# Walking Through a Computed Minibinder Design, Edit by Edit

The target is an OB domain-containing protein from Candidatus Lokiarchaeota archaeon.

Target sequence: MENQFAKQKVIQDITNEDVRVQVNGYIKNIQDDNAFILDDKSGELKVDLESLETPFEYEKGDLVKVIGDLRITTSGEKILNGEIILDISGLNFKYYQKLYQLKKDILQNENV

Starting binder, the first reference: SEEIKKKLYDAFFIVLSEFAGEHLSDKEREEFKKMSPKGQRRYLLKFMKKNNGLPELVTEVFFN

The two are predicted to dock like this:
Amino acid sequence: MENQFAKQKVIQDITNEDVRVQVNGYIKNIQDDNAFILDDKSGELKVDLESLETPFEYEKGDLVKVIGDLRITTSGEKILNGEIILDISGLNFKYYQKLYQLKKDILQNENV
Amino acid sequence: SEEIKKKLYDAFFIVLSEFAGEHLSDKEREEFKKMSPKGQRRYLLKFMKKNNGLPELVTEVFFN
């Protein structure tokens, strides 16, 4: 499955060690059909659409999951190569963020 | 481990309780506070099933 190797991240938690991620957020800006800005309230992330495997049929304000590989430009900007985009409008995003943070805190406090 | 699973399960109910607190009236919140711990969990599970997006929350955070 494409997403079984994609680590779930919120934007503020993305580091230089992350390679393949899945990120949930709202489409904020669409830039000339080749990119958009994903906003998950923790940060903003540019999503490149060149590698997208399906037609881009989303609009500003849509809640989506983006799966793909991260790259870092020479200026240090992180860009997500959006290979798969899924409509997740049914997800309660506010409480997803809260539960994500609680899960992260629990796992970081375990000595394994 | 079973300890981690219990902590994650408890975190789930914390989130449900916060969500319920934002959507219940003051009277409903007072009635909820009078319930036993088991009654509160049962109430929150019923509340979750009636609200679109909450069952998907569990799947999204714990199984993706």

Every structure here is modelled, and every verdict on binding is a prediction resting on a computed interface score; nothing was measured.

## 1. p.Phe19Tyr

The first variant carried p.Phe19Tyr, in the binder's helix 1. It was equivalent to the reference by the score, so the starting design stayed in place. The model could not place either version on the target with any confidence, which leaves no contacts to compare. The edit keeps the aromatic ring and adds a hydroxyl, a modest change that may explain the even result.

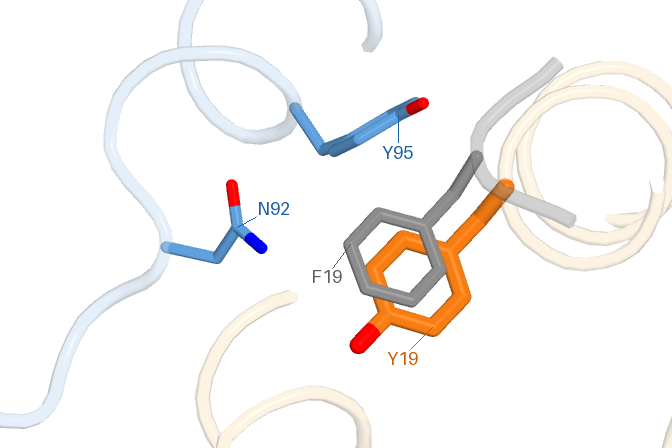
Close-up of p.Phe19Tyr, with the old side chain in gray, the new one in orange, and target residues Asn92 and Tyr95 in blue. Throughout, dashed lines are the polar contacts of just the one model drawn; the text counts only contacts that most of the models share.

## 2. p.Ile4His

Near the start of helix 1, p.Ile4His replaced a greasy side chain with a polar ring. By the score this variant was inferior, and the reference was kept. Neither version had a trustworthy placement, so no contact can be said to have been lost. Histidine is much more polar than isoleucine, and that loss of hydrophobic character is a possible reason for the drop.

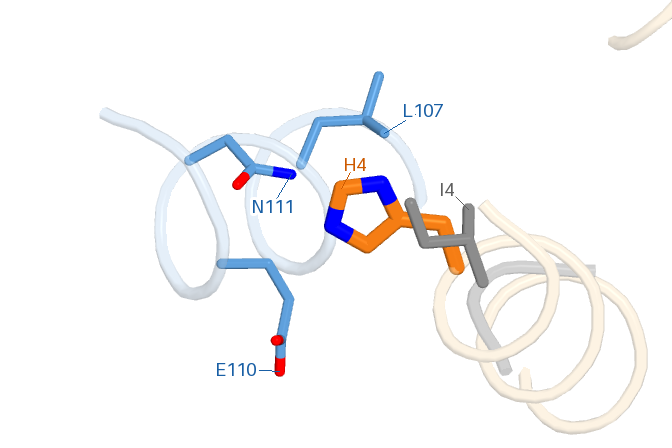
Close-up of p.Ile4His, with target residues Leu107, Glu110 and Asn111 drawn.

## 3. p.Ile4Leu, p.Val15Ala, p.Phe19Trp

Three helix 1 edits were combined here: p.Ile4Leu, p.Val15Ala and p.Phe19Trp. The variant was inferior by the score and was not carried forward. All three side chains remained nonpolar, but their sizes changed: alanine is smaller than valine, and tryptophan is larger than phenylalanine. A poorer fit is conceivable, though without a dependable pose the contacts cannot show it, and the trial does not reveal which edit mattered.

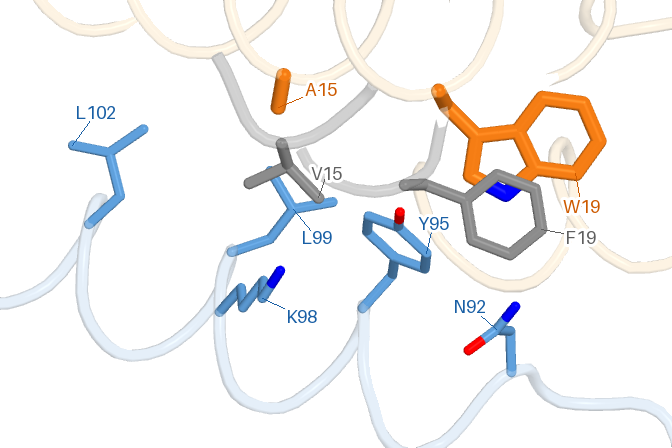
Close-up of p.Val15Ala and p.Phe19Trp, with target residues Asn92, Tyr95, Lys98, Leu99 and Leu102 drawn.

## 4. p.Leu54Ile

This variant made a single edit at the beginning of helix 4, p.Leu54Ile. The two designs were equivalent by the score, and the reference kept leucine. The starting Leu54 had no reliably modelled contact, whereas Ile54 was placed against the target's Asn92. Leucine and isoleucine are equally large and equally greasy, which may be why the exchange cost nothing.

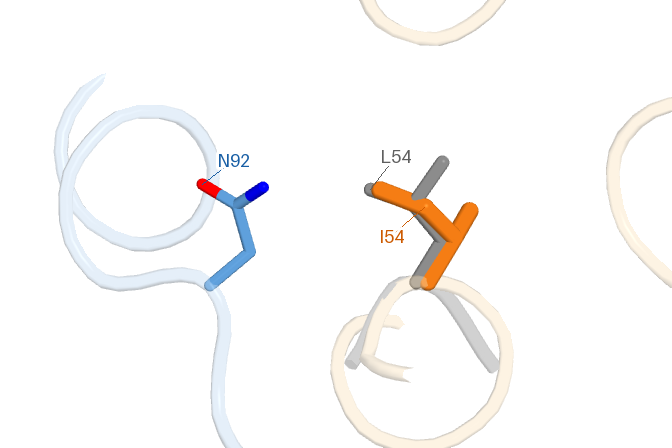
Close-up of p.Leu54Ile, with target residue Asn92 drawn.

## 5. p.Lys7Leu, p.Phe19Leu, p.Asn64Leu

The next variant brought in three leucines: p.Lys7Leu and p.Phe19Leu in helix 1, and p.Asn64Leu in the loop at the binder's end. It proved inferior by the score, so none was retained. Together the edits removed a positive charge, an aromatic ring and a polar amide. Any of these losses might have contributed, but the model gave no firm contacts before or after, and the edits were not tested separately.

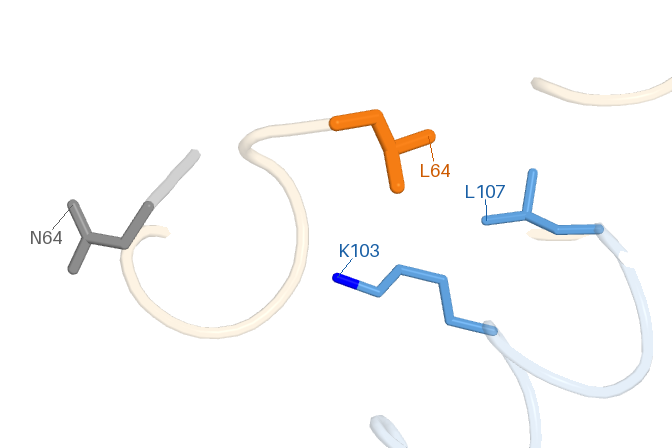
Close-up of p.Asn64Leu, with the old binder laid onto the new pose and target residues Lys103 and Leu107 drawn.

## 6. p.Glu60Pro

In helix 4, p.Glu60Pro was tried alone. The variant was inferior by the score, and Glu60 stayed. No target contact was reliably modelled for either residue. Proline cannot supply the backbone hydrogen that helices normally use for hydrogen bonding, so a disturbed helix 4 is a plausible cause. The edit also removed a negative charge, and this trial cannot separate the two effects.

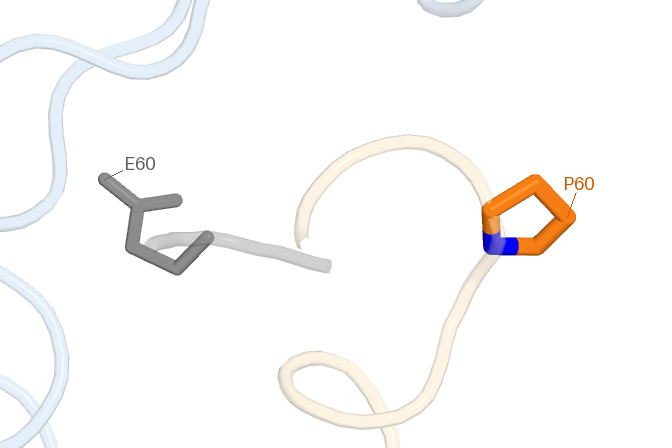
Close-up of p.Glu60Pro, with the old binder laid onto the new pose and no target residue close enough to be drawn.

## 7. p.Phe12Ala, p.Glu60Leu, p.Val61Tyr

Here p.Phe12Ala in helix 1 was joined by p.Glu60Leu and p.Val61Tyr in helix 4. Scored against the reference, the variant was inferior, and all three edits were dropped. They shrank one side chain, removed the charge from another and enlarged a third. With no trusted placement on either side of the comparison, the contacts do not explain the result, and no single edit can be blamed.

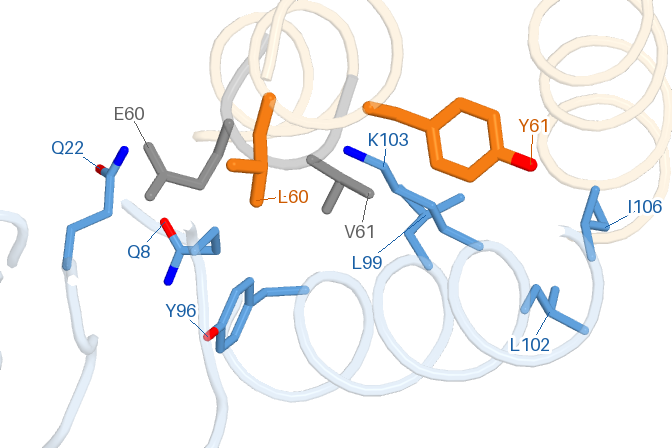
Close-up of p.Val61Tyr and p.Glu60Leu, with target residues including Gln8, Tyr96, Leu99, Lys103 and Ile106 drawn.

## 8. p.Ile4His, p.Glu56Tyr, p.Val61Ile

This variant paired p.Ile4His in helix 1 with p.Glu56Tyr and p.Val61Ile in helix 4. It was inferior by the score, leaving the reference unchanged. The histidine edit had already been inferior on its own, so it may account for some of the loss. The effects of the other two remain unknown, because neither design offered contacts firm enough to examine.

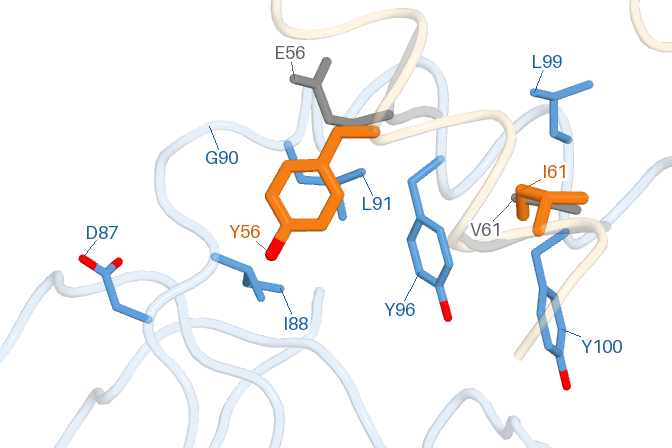
Close-up of p.Val61Ile and p.Glu56Tyr, with target residues including Leu91, Tyr96, Leu99 and Tyr100 drawn.

## 9. p.Phe19Tyr, p.Asn52Gln, p.Leu57Val

Three edits came together: p.Phe19Tyr in helix 1, p.Asn52Gln in a loop and p.Leu57Val in helix 4. The variant was superior by the score and became the new reference, with all three carried forward.

The model now placed the binder with confidence. Tyr19 lay against the target's Tyr95, while Val57 nestled among the target's Leu91, Asn92, Tyr95, Tyr96 and Leu99. Gln52 made no lasting contact with the target. A small greasy side chain plausibly suits the largely nonpolar and aromatic surroundings of position 57. Still, p.Phe19Tyr alone had made no difference in the starting design, and the other two edits were never isolated.

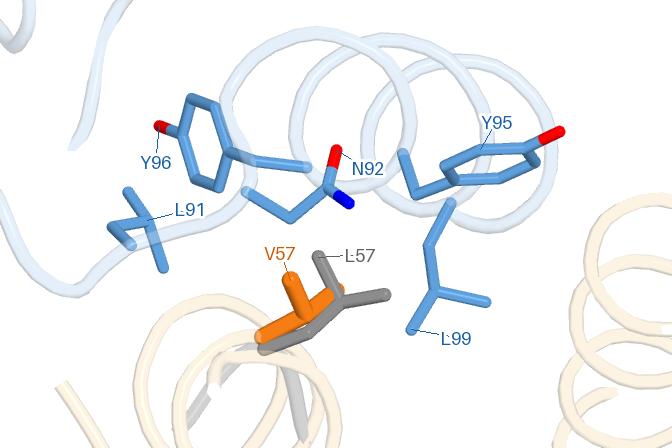
Close-up of p.Leu57Val, with target residues Leu91, Asn92, Tyr95, Tyr96 and Leu99 drawn.

## 10. p.Glu60Asp

Position 60 was revisited with p.Glu60Asp. This variant was inferior by the score, and glutamate remained in the reference.

In the reference, Glu60 was a busy residue. It formed a salt bridge with the target's Lys65 and a hydrogen bond to Asn24, rested against Leu91 and Tyr96, and made a hydrogen bond from its backbone to Gln8. With Asp60, the confident placement disappeared. Aspartate has the same charge on a shorter side chain, so insufficient reach is a reasonable inference.

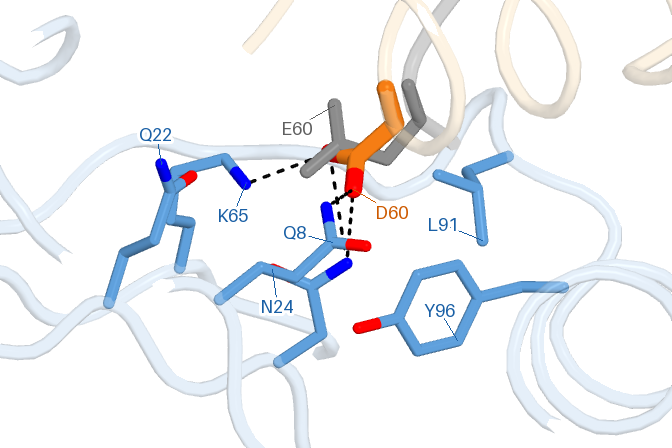
Close-up of p.Glu60Asp, with target residues Gln8, Gln22, Asn24, Lys65, Leu91 and Tyr96 drawn.

## 11. p.Ala11Met, p.Val15Met, p.Tyr19Gln

Helix 1 received p.Ala11Met, p.Val15Met and p.Tyr19Gln. By the score the variant was inferior, and the reference stood.

Beforehand, Ala11 touched the target's Leu102, Val15 sat against Tyr95, Lys98 and Leu99, and Tyr19 met Tyr95. None of these contacts could be relied on afterward. Two longer side chains may have crowded a close-fitting surface, while glutamine gave up tyrosine's aromatic ring. The trial cannot apportion the loss among them.

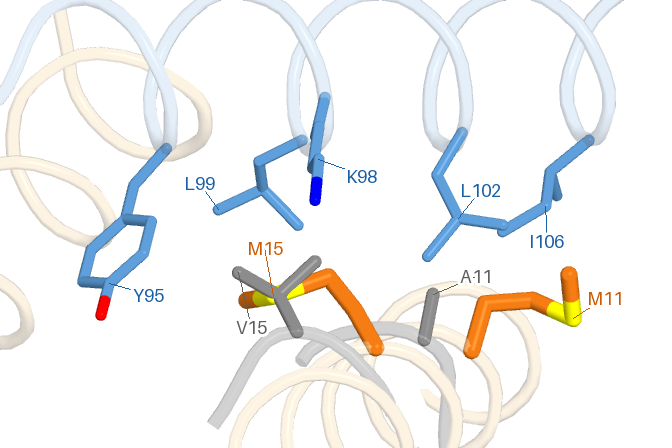
Close-up of p.Val15Met and p.Ala11Met, with target residues Tyr95, Lys98, Leu99, Leu102 and Ile106 drawn.

## 12. p.Phe12Leu

A single helix 1 edit, p.Phe12Leu, made up this variant. It was far superior by the score and became the reference, now carrying Leu12.

The direct contacts hardly account for so large a change: both Phe12 and Leu12 only grazed the target's Leu99. Differences appeared elsewhere. The binder's Ile14 now lay against the target's Leu102, Leu54 reached Asn92, and the backbones of Gly53 and Asn92 shared a hydrogen bond. The smaller leucine may have let the binder settle differently, but that is only an inference.

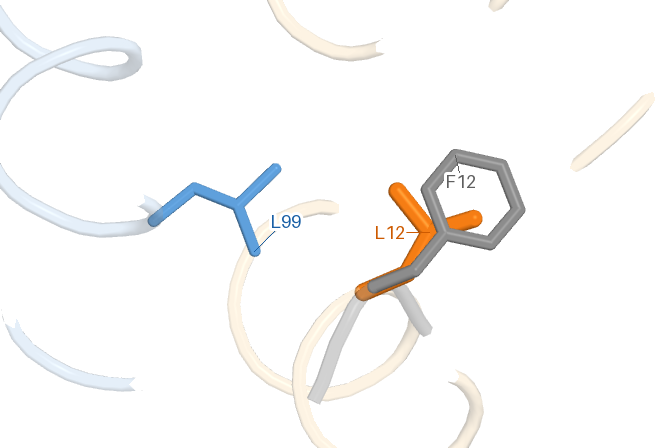
Close-up of p.Phe12Leu, with target residue Leu99 drawn.

## 13. p.Glu18Asp

The helix 1 edit p.Glu18Asp shortened an acidic side chain. The variant was equivalent by the score, so the reference kept Glu18. Both residues formed a salt bridge with the target's Lys98, and Asp18 also rested against Tyr95. Retaining the negative charge opposite a lysine probably explains why the shorter side chain was tolerated.

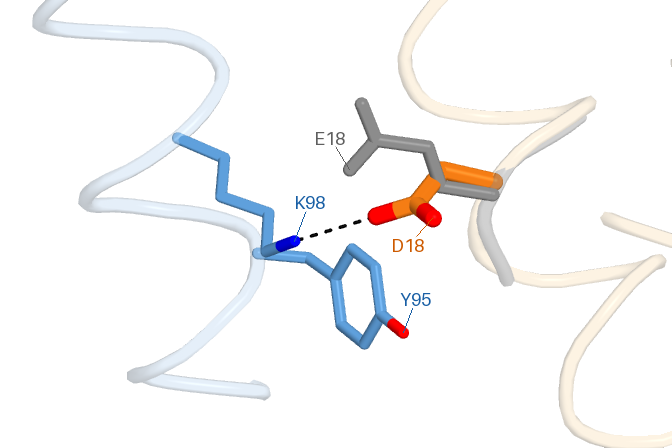
Close-up of p.Glu18Asp, with target residues Tyr95 and Lys98 drawn.

## 14. p.Lys7Phe, p.Val15Gln, p.Phe62Leu

This variant combined p.Lys7Phe and p.Val15Gln in helix 1 with p.Phe62Leu in helix 4. It was far inferior by the score, and nothing was carried forward.

In the reference, Lys7 lay along the target's Ile106 and formed a salt bridge with Glu110. Val15 sat against Tyr95, Lys98 and Leu99, and Phe62 covered Leu99 and Lys103. No dependable placement survived the edits. Losing a charge pair and placing a polar amide among nonpolar contacts could both be harmful, but their shares cannot be separated.

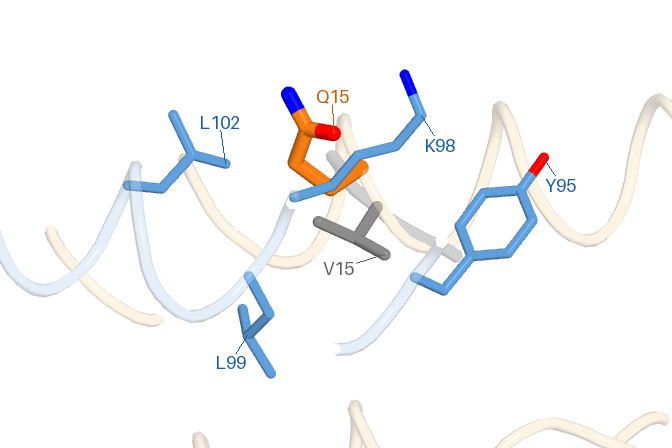
Close-up of p.Val15Gln, with the variant laid onto the earlier design's pose and target residues Tyr95, Lys98, Leu99 and Leu102 drawn.

## 15. p.Leu54Val

Position 54 returned with p.Leu54Val as the only edit. The variant was far inferior by the score, and the reference retained leucine.

Leu54 had rested against the target's Asn92 and Tyr95; Val54 held no lasting contact. Other interactions vanished too: Ile14 with Leu102, Glu56 with Leu91, and the backbone hydrogen bond between Gly53 and Asn92. Valine is smaller than leucine and probably fills this spot too poorly. The earlier isoleucine, equal in size to leucine, had caused no loss in the starting design.

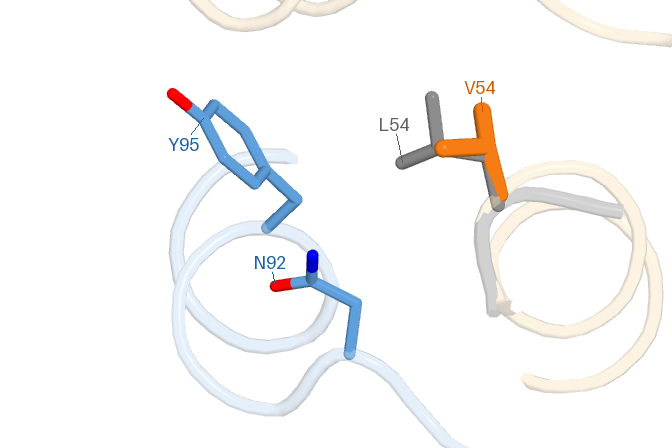
Close-up of p.Leu54Val, with target residues Asn92 and Tyr95 drawn.

## 16. p.Leu8Lys, p.Ala11His, p.Glu22Asp

Three more helix 1 edits were grouped: p.Leu8Lys, p.Ala11His and p.Glu22Asp. By the score, the result was far inferior, so the reference was unchanged.

Leu8 had lain against the target's Lys103 and Ile106, and Ala11 against Leu102. Glu22 had paired with Lys94 and formed a hydrogen bond to Tyr95. The variant had no trustworthy pose in which to find these contacts. Putting a lysine where leucine had neighbored the target's Lys103 invites charge repulsion, a likely contributor, though the grouping hides each edit's share.

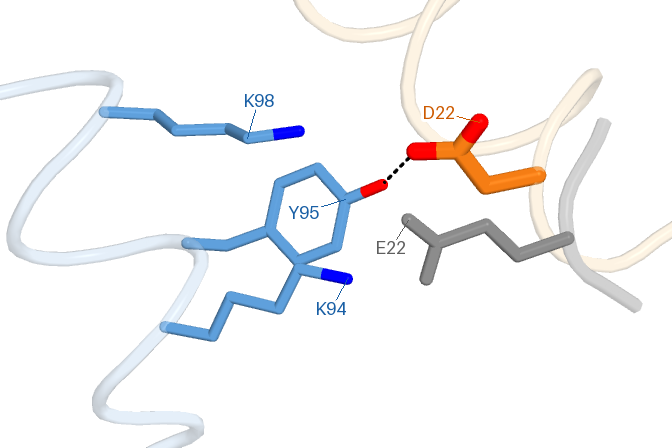
Close-up of p.Glu22Asp, with target residues Lys94, Tyr95 and Lys98 drawn.

## 17. p.Glu3Ser, p.Ile14Glu, p.Phe47Met

This variant combined p.Glu3Ser and p.Ile14Glu in helix 1 with p.Phe47Met in helix 3. It was superior by the score and became the reference, carrying all three edits forward.

Glu3 had sat close to the target's Glu110, two like charges; Ser3 removed that clash and made no lasting contact. Glu14 still lay against Leu102, as Ile14 had. Position 47 had no steady target contact either way. Elsewhere, Glu18 gained packing against Lys98, and His23 came to rest on Tyr95. Relief of repulsion at position 3 may have helped, but no edit was isolated.

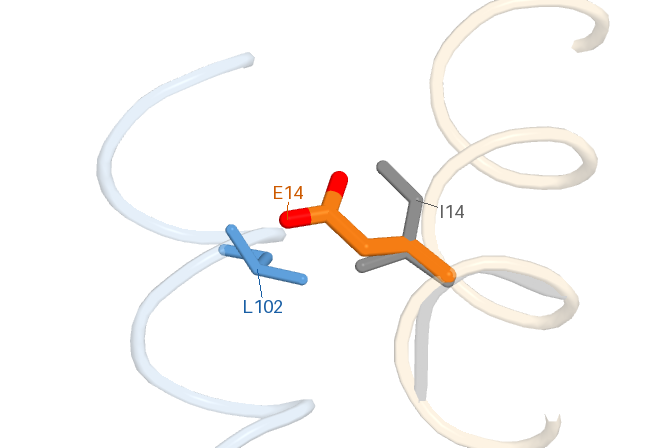
Close-up of p.Ile14Glu, with target residue Leu102 drawn.

## 18. p.Glu18Asp, p.His23Asn, p.Tyr43Phe

The variant carried p.Glu18Asp and p.His23Asn in helix 1 and p.Tyr43Phe in helix 3. It was equivalent by the score, and the reference remained as it was.

Asp18 kept the salt bridge with the target's Lys98 but lost the packing against it. Asn23 only skimmed Tyr95, where His23 had rested more fully. Residue 43 had no steady contact in either version. Meanwhile, the binder's Glu22 gained a salt bridge with Lys98, which may have offset the weaker contacts.

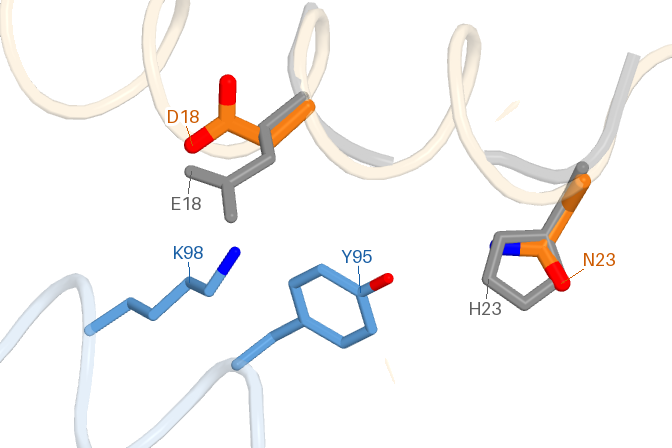
Close-up of p.Glu18Asp and p.His23Asn, with target residues Tyr95 and Lys98 drawn.

## The final design

The best design overall was the variant from trial 17, predicted to be far superior to the starting binder. It carries p.Glu3Ser, p.Phe12Leu, p.Ile14Glu, p.Phe19Tyr, p.Phe47Met, p.Asn52Gln and p.Leu57Val.

Final binder: SESIKKKLYDALFEVLSEYAGEHLSDKEREEFKKMSPKGQRRYLLKMMKKNQGLPEVVTEVFFN

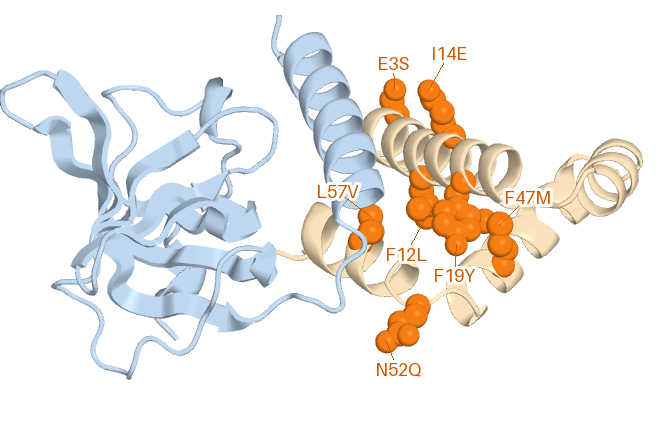
The whole final complex, with the target in pale blue, the binder in pale orange, and the side chains that differ from the start as orange spheres.

## What this target wants from a binder

The predictions favor a binder that presents helices 1 and 4 to the target's stretch from Gly90 to Glu110, where greasy and aromatic residues alternate with lysines.

The clearest lessons come from edits tested alone. Position 54 favors a side chain of leucine's size: valine was far inferior, while isoleucine was tolerated in the starting design. Position 60 favors glutamate, whose length and charge suit Lys65 and Asn24; aspartate and proline were each inferior. Position 12 strongly favors leucine over phenylalanine, although its contacts do not show why. Isoleucine is preferred to histidine at position 4. At position 18, either acid serves opposite Lys98.

Other lessons are less certain because the edits came in groups. Small or medium nonpolar side chains appear to suit positions 8, 11, 15, 57 and 61, which face the target's nonpolar and aromatic surfaces. Aromatic residues at 19 and 62 fit the modelled contacts with Tyr95, and with Leu99 and Lys103, respectively. Lys7 can pair with Glu110, and Glu22 with the target's lysines. Glu14 is compatible with contact against Leu102, but its own benefit is unproven.

The predictions advise against shortening Glu60 or trimming Leu54. More tentatively, they caution against placing an acid beside Glu110, a lysine beside Lys103, or a polar amide at position 15.